Client: The target is the large ribosomal subunit protein uL22 from a Planctomycetota bacterium, possibly just one domain of it: MSTGNRAAAKRARNAKPRRTHRFQAEQHNARISPRKVGLVTTMIQGKRVEDALNELSFDNRRASTMVRKVLQSAVANASSIAGLDPMDLKVVHAVANEGFTLKRFHARGRGRGAAILRRNTHITVAVA

The starting binder is a nanobody: EVQLVESGGGLVQAGGSLRLSCVASGIGPNMDNAAWYRQPPGNERDWVATIQGSVTNYADSVKGRFTVSRDNAKNTLYLQMNSLEPEDTATYYCWDFYNAIWGQGTLVTVSS

A model of the two together, with the target as the first chain:
């Protein structure tokens, strides 16, 4: 009786003060297009962290590796700051926003050039 | 594939110590981000400790008594458990964040 009550009280206490906060992580200016990242963030939106990590581990796309690292960081923040069990977390926010776009001018020797666009992405993942 | 195998569990008297091991094997083991969980008899699984690179974090109920560590050369995660109490009785599991897999567990029984 007393052992179970102690464990339950511990969990409730660790969760309550930080429940009004989401725990998030960001990758700014990831060198990948926002569209490619958006396919992956959409895949994990709303899923349990365990399921999201599992799906990302089987996905070989470069965007999946980046999103997985951001998700792992968000989960780490939740456990280290609030003592939350990672298995109780869900992905509540996963977005890819356009970051800095570098325009490069490639001279062709006659005063003409071609613009080369290098798109970057802000990756944000939050768990609660 | 990747496997996690816990060991070091057993019967110990209150106040005693045990050291648990979790050995990762298989193609591409990664113990950089790992955790210990425990499941007391008849109860849900509880988080115990997390190690991420050089940073460790502990549940309040085990702070000061348990220490998580890692030996990269052996792909092994450790949990040093001191000043054990009967409430620490549980099956202990390791978790690998990268591969999203659990070990099979090792039983720790702390008698009063």

Consultant: All structures and binding effects discussed here come from computation rather than measurement.

Client: Numbering sequentially along each chain, the binder's F97 in CDR3 rests against target P86, and its backbone hydrogen-bonds to target Q72. Does F97R make the binder stick better?

Consultant: No, it makes predicted binding worse, and no reliable pose emerges. A charged arginine is probably a poor substitute for an aromatic ring against nonpolar proline.

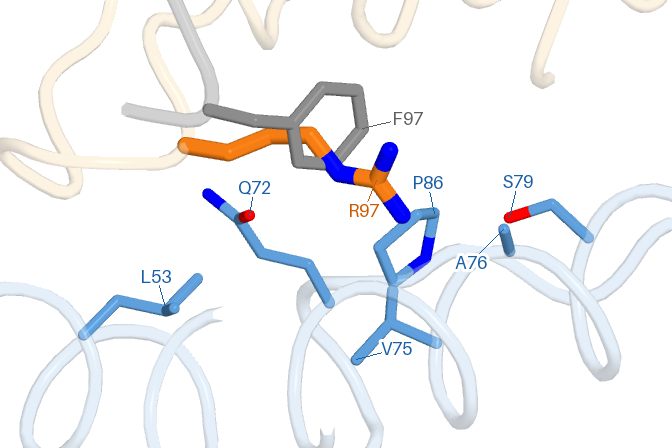
F97R beside target Q72, V75 and P86, with the old side chain gray, the new one orange and target residues blue. Only one of the repeated predictions is pictured each time, with dashes for its possible hydrogen bonds; a bond that most other predictions lack is treated as absent in the text.

Client: What's the verdict on T56I? This CDR2 threonine has no lasting contact with the target.

Consultant: Favorable: stronger predicted binding, so it becomes the best design so far. I56 makes no lasting contact either, but the pose shifts. Binder Y37 now meets target L84, binder T50 hydrogen-bonds to target S79, and binder Y98 gives up a hydrogen bond and packing with target R68 while its backbone bonds to Q72. The benefit seems indirect, perhaps through the shape of CDR2.

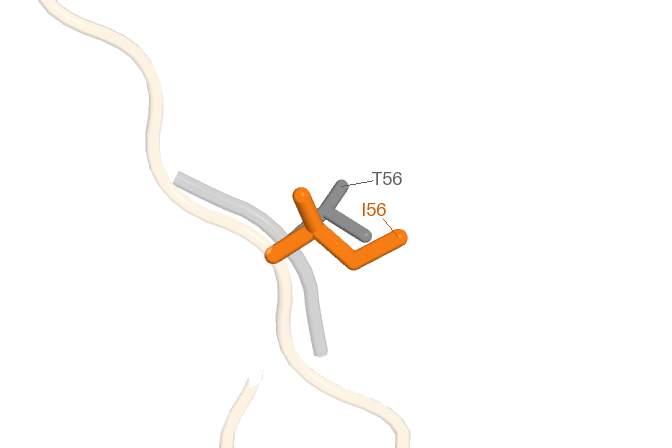
T56I, with the old binder overlaid on the new pose and no target residue near enough to draw.

Client: Keeping I56, is binding tighter or looser after Y98G? This CDR3 tyrosine hydrogen-bonds through its backbone to target R68 and Q72.

Consultant: Neither, really, in the prediction, so Y98 stays. Glycine keeps the backbone bond to R68 and loses the one to Q72. The ring appears to contribute little in this pose.

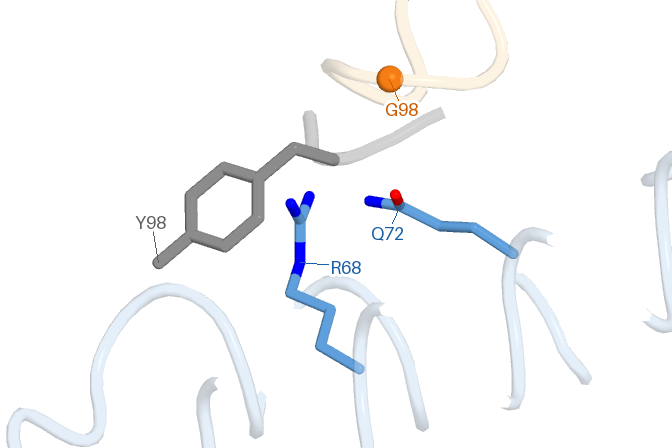
Y98G with target R68 and Q72.

Client: Tell me if T50K compromises binding. The binder's T50, in CDR2, hydrogen-bonds to target S79.

Consultant: Yes, predicted binding is badly compromised, and the binder has no dependable placement. A long, charged lysine may not fit where a short hydroxyl side chain meets the target's helix.

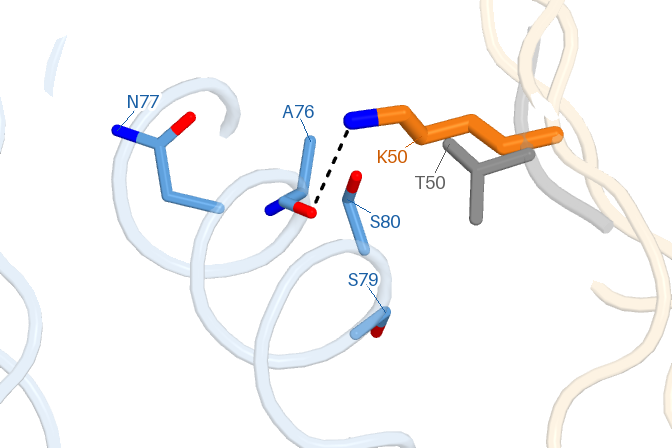
T50K near target A76, S79 and S80.

Client: The binder's S54, also in CDR2, makes no consistent target contact. Does S54G improve binding?

Consultant: No, predicted binding stays roughly where it was, and the replacement is not kept. Glycine also stays clear of the target. The pose moves, with binder Y37 trading target L84 and P86 for D85 and M87, an exchange that seems to be about even.

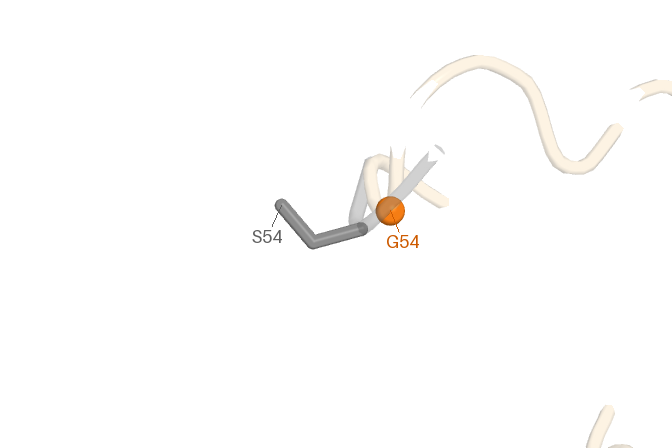
S54G, with the old binder overlaid on the new pose and no target residue within drawing range.

Client: What's the verdict on T50R, replacing the threonine that bonds to target S79?

Consultant: Unfavorable: much weaker predicted binding, with no trustworthy pose. Arginine can donate hydrogen bonds, but like lysine it is long and positive, and probably cannot reproduce threonine's short-range geometry.

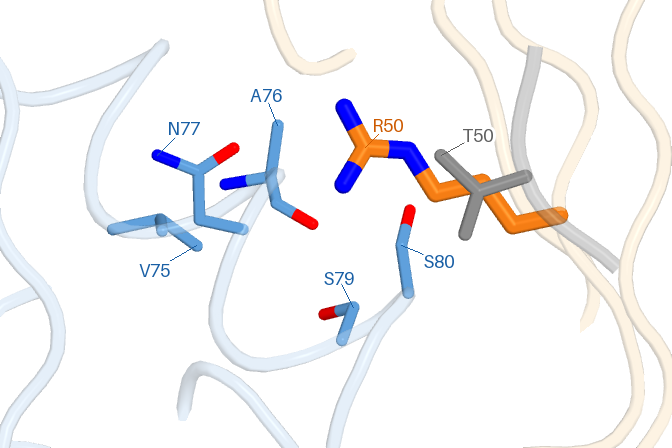
T50R beside target V75, A76, S79 and S80.

Client: Tighter or looser after T50Y, at that same contact with target S79?

Consultant: Looser, by the prediction, though the loss is smaller than with lysine or arginine. The pose is again uncertain. Tyrosine is neutral and has a hydroxyl, so charge is unlikely to be the whole problem. Its bulky ring holds that hydroxyl much farther out.

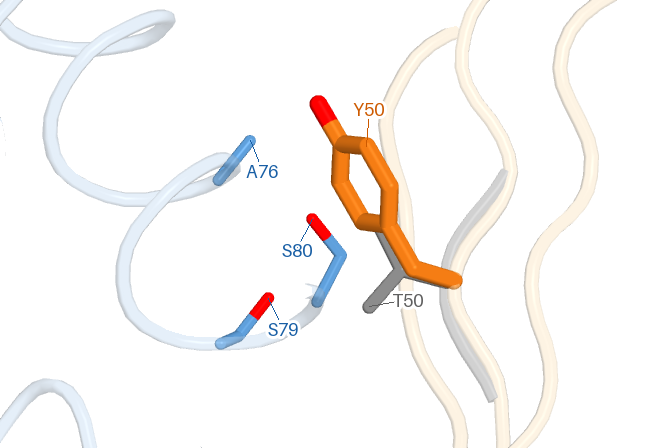
T50Y overlaid on the earlier design's pose, with target A76, S79 and S80.

Client: The binder's A100, in CDR3, lies against target L53. Tell me if A100V compromises binding.

Consultant: Yes, modelled binding is compromised, and no convincing pose is found. Valine would seem a natural neighbor for leucine, so the contacts don't explain this. Its branches may be awkward in the present arrangement.

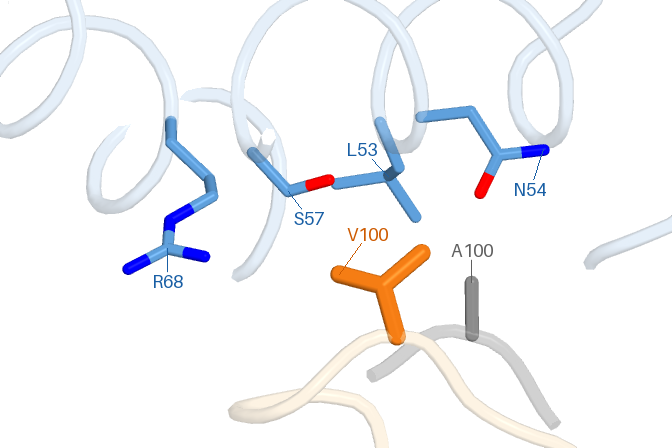
A100V with target L53, N54, S57 and R68.

Client: In the best design so far, binder F97 sits against target V75 and A76. Does F97L make it stick better?

Consultant: No, predicted binding gets worse, and the binder's position becomes unclear. Leucine is nonpolar too, so with arginine also faring poorly, I infer that the size or flat shape of the ring matters.

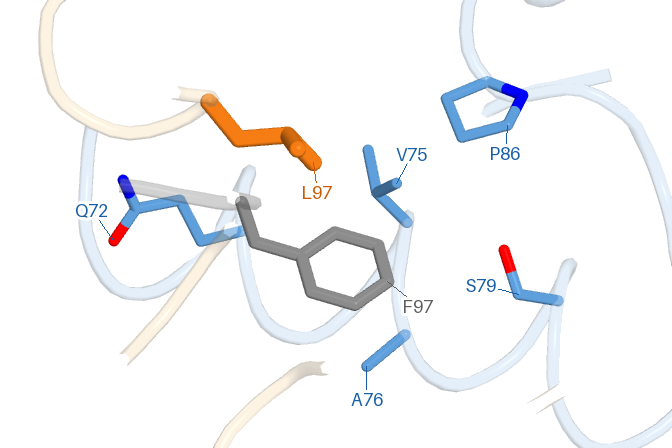
F97L among target Q72, V75, A76 and P86.

Client: What's the verdict on T50Y/Q52V? In CDR2, T50 bonds to target S79 and Q52 leans on target A76.

Consultant: Unfavorable: far weaker predicted binding, without a reliable pose. The drop exceeds that of T50Y alone, suggesting that valine adds harm in this combination, perhaps by being too short to reach A76.

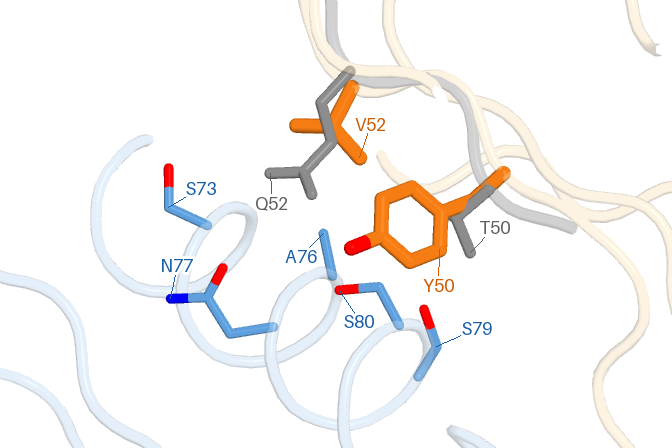
T50Y/Q52V overlaid on the earlier design's pose, near target A76, S79 and S80.

Client: Tighter or looser after T50G, which removes the side chain bonding to target S79?

Consultant: Much looser in the model, with no settled pose. Glycine cannot crowd anything, so bulk alone does not account for the losses here. All four replacements fit the idea that threonine supplies a well-placed hydroxyl on a compact side chain, and it may also support the binder's own strand.

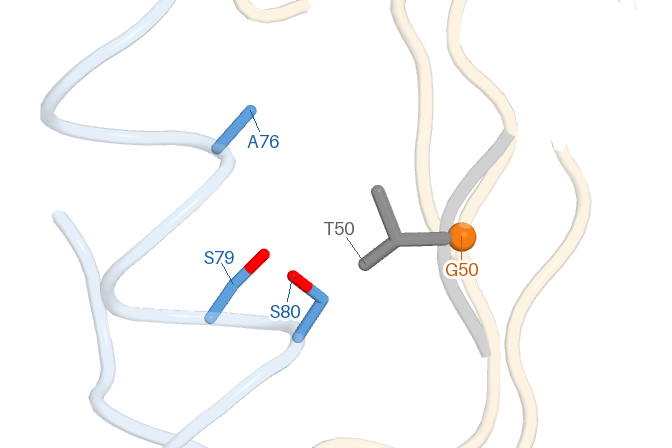
T50G overlaid on the earlier design's pose, alongside target A76, S79 and S80.

Client: Tell me if N57D compromises binding. The binder's N57, in CDR2, rests on target S80.

Consultant: Yes, binding is predicted to weaken, and the pose is in doubt. Aspartate is nearly the same size, but it swaps a hydrogen-bond donor for a negative charge. That may suit the carbonyl oxygens at the end of the target's helix poorly.

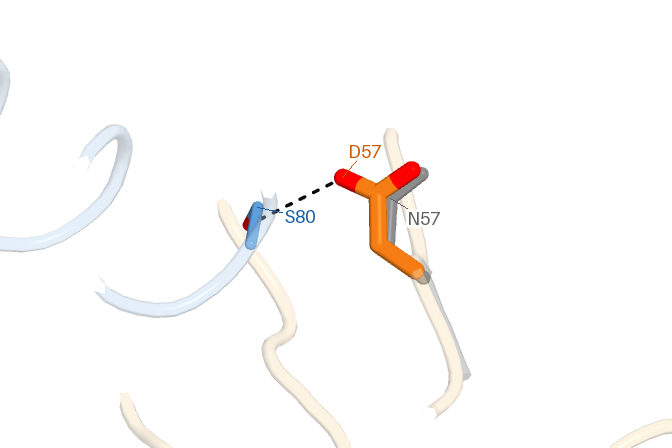
N57D next to target S80.

Client: Binder Q52 touches target A76, and binder A100 touches target L53. Does Q52H/A100V make the binder stick better?

Consultant: Yes, it greatly improves predicted binding, and both replacements join T56I in the best design so far. H52 lies against target A76 and S79, while V100 covers target L53, N54 and S57. The pose shifts: binder N33 gains a hydrogen bond to target S79, and binder Y37 leaves target L84 and P86 to bond with D85 and touch M87.

A100V alone was unfavorable, so histidine may allow a pose in which valine fits. Without Q52H on its own, I cannot say whether valine helps or is merely tolerated.

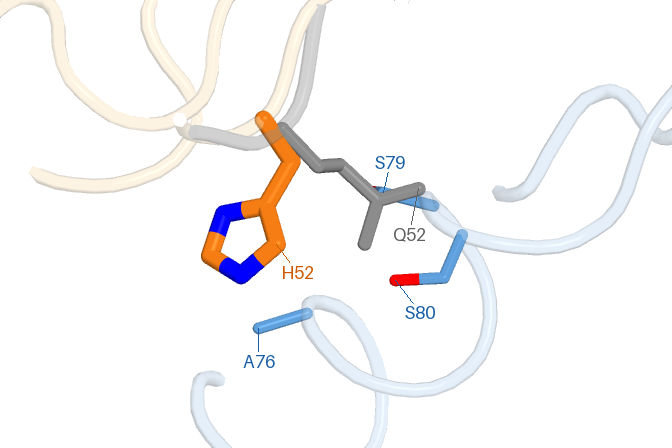
Q52H with target A76, S79 and S80, the old binder overlaid on the new pose.

Client: On that background, what's the verdict on W95D/Y98H? In CDR3, W95 presses on target M87, and the Y98 backbone bonds to target Q72.

Consultant: Unfavorable: much weaker predicted binding, and no credible pose. I suspect the charged aspartate beside nonpolar methionine, since position 98 earlier tolerated glycine, but the two effects are not separated.

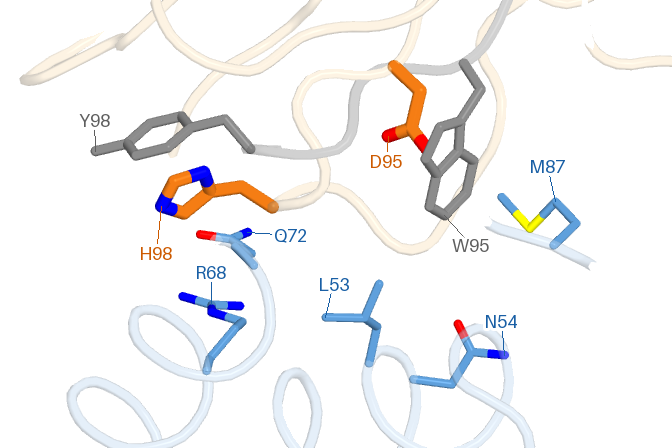
W95D/Y98H with target L53, R68, Q72 and M87.

Client: Tighter or looser after W95M/F97I? Binder W95 contacts target M87, while F97 contacts target V75, P86 and M87 and bonds through its backbone to Q72.

Consultant: Far looser, as predicted by the model. M95 still meets M87, but I97 only grazes target L53, V75, S79, P86 and M87. Binder Y98 gains contact with target Q72, yet binder N57 loses its bond to the target's I81 backbone, V100 loses target S57, and W102 loses M87. Smaller nonpolar side chains probably underfill the space the two rings occupied, though neither can be blamed alone.

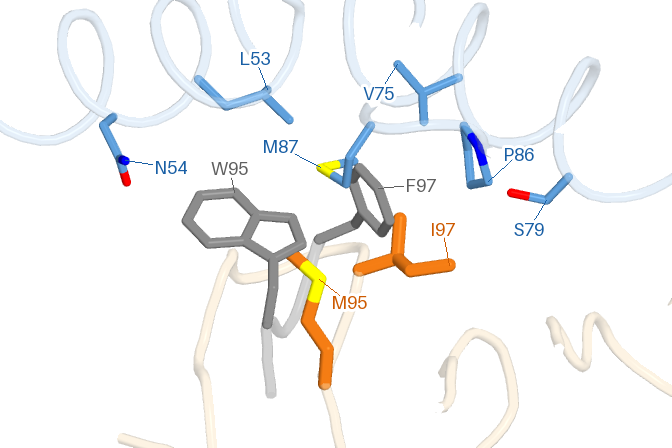
W95M/F97I near target L53, V75, P86 and M87.

Client: The binder's N33, in CDR1, hydrogen-bonds to target S79. Tell me if N33F compromises binding.

Consultant: It doesn't; it strengthens predicted binding and is kept. F33 spreads over target V75, A76 and S79. Binder Y98 gains a backbone bond to target R68, while binder N57 loses its bond to the I81 backbone. Covering this largely nonpolar stretch of helix seems to be worth more than asparagine's hydrogen bond.

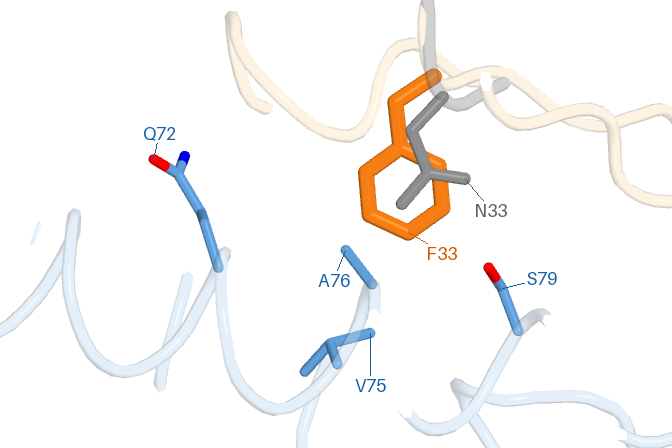
N33F against target Q72, V75, A76 and S79.

Client: Which design is best overall?

Consultant: The one carrying N33F/Q52H/T56I/A100V, with far better predicted binding than the start and a confidently modelled interface: EVQLVESGGGLVQAGGSLRLSCVASGIGPNMDFAAWYRQPPGNERDWVATIHGSVINYADSVKGRFTVSRDNAKNTLYLQMNSLEPEDTATYYCWDFYNVIWGQGTLVTVSS

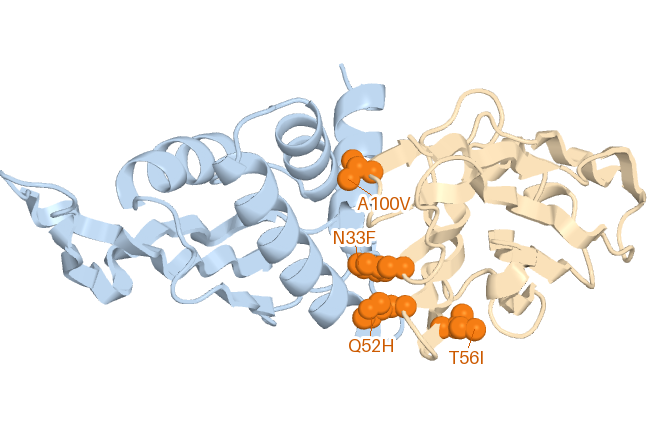
The whole final complex, with the target pale blue, the binder pale orange and side chains that differ from the start as orange spheres.

Client: What does this target want from a binder?

Consultant: The predictions favor rings over its helix and neighboring nonpolar patch. Binder F33 covers target V75, A76 and S79, H52 meets A76, and F97 spans V75, P86 and M87. Binder W95 and W102 also lie against M87, and the compact V100 meets target L53, N54 and S57, though valine is favored only together with H52.

The framework takes part too. Binder W47 rests along target G83 to D85, Y37 hydrogen-bonds to D85, and R45 and W102 engage target E50, although R45 also sits near the like-charged target R48. In CDR3, the backbones of F97 and Y98 bond to target Q72, and Y98 also to R68, so the side chain at 98 seems less important. In CDR2, the predictions favor neutral N57, which bonds to the target's S79 backbone, and I56, which appears to act indirectly. They also favor keeping T50, although it has no steady target contact in the final pose.

They argue against lysine, arginine, tyrosine or glycine at binder position 50, a negative charge at 57, arginine or leucine at 97, and paired replacements that remove the ring at 95.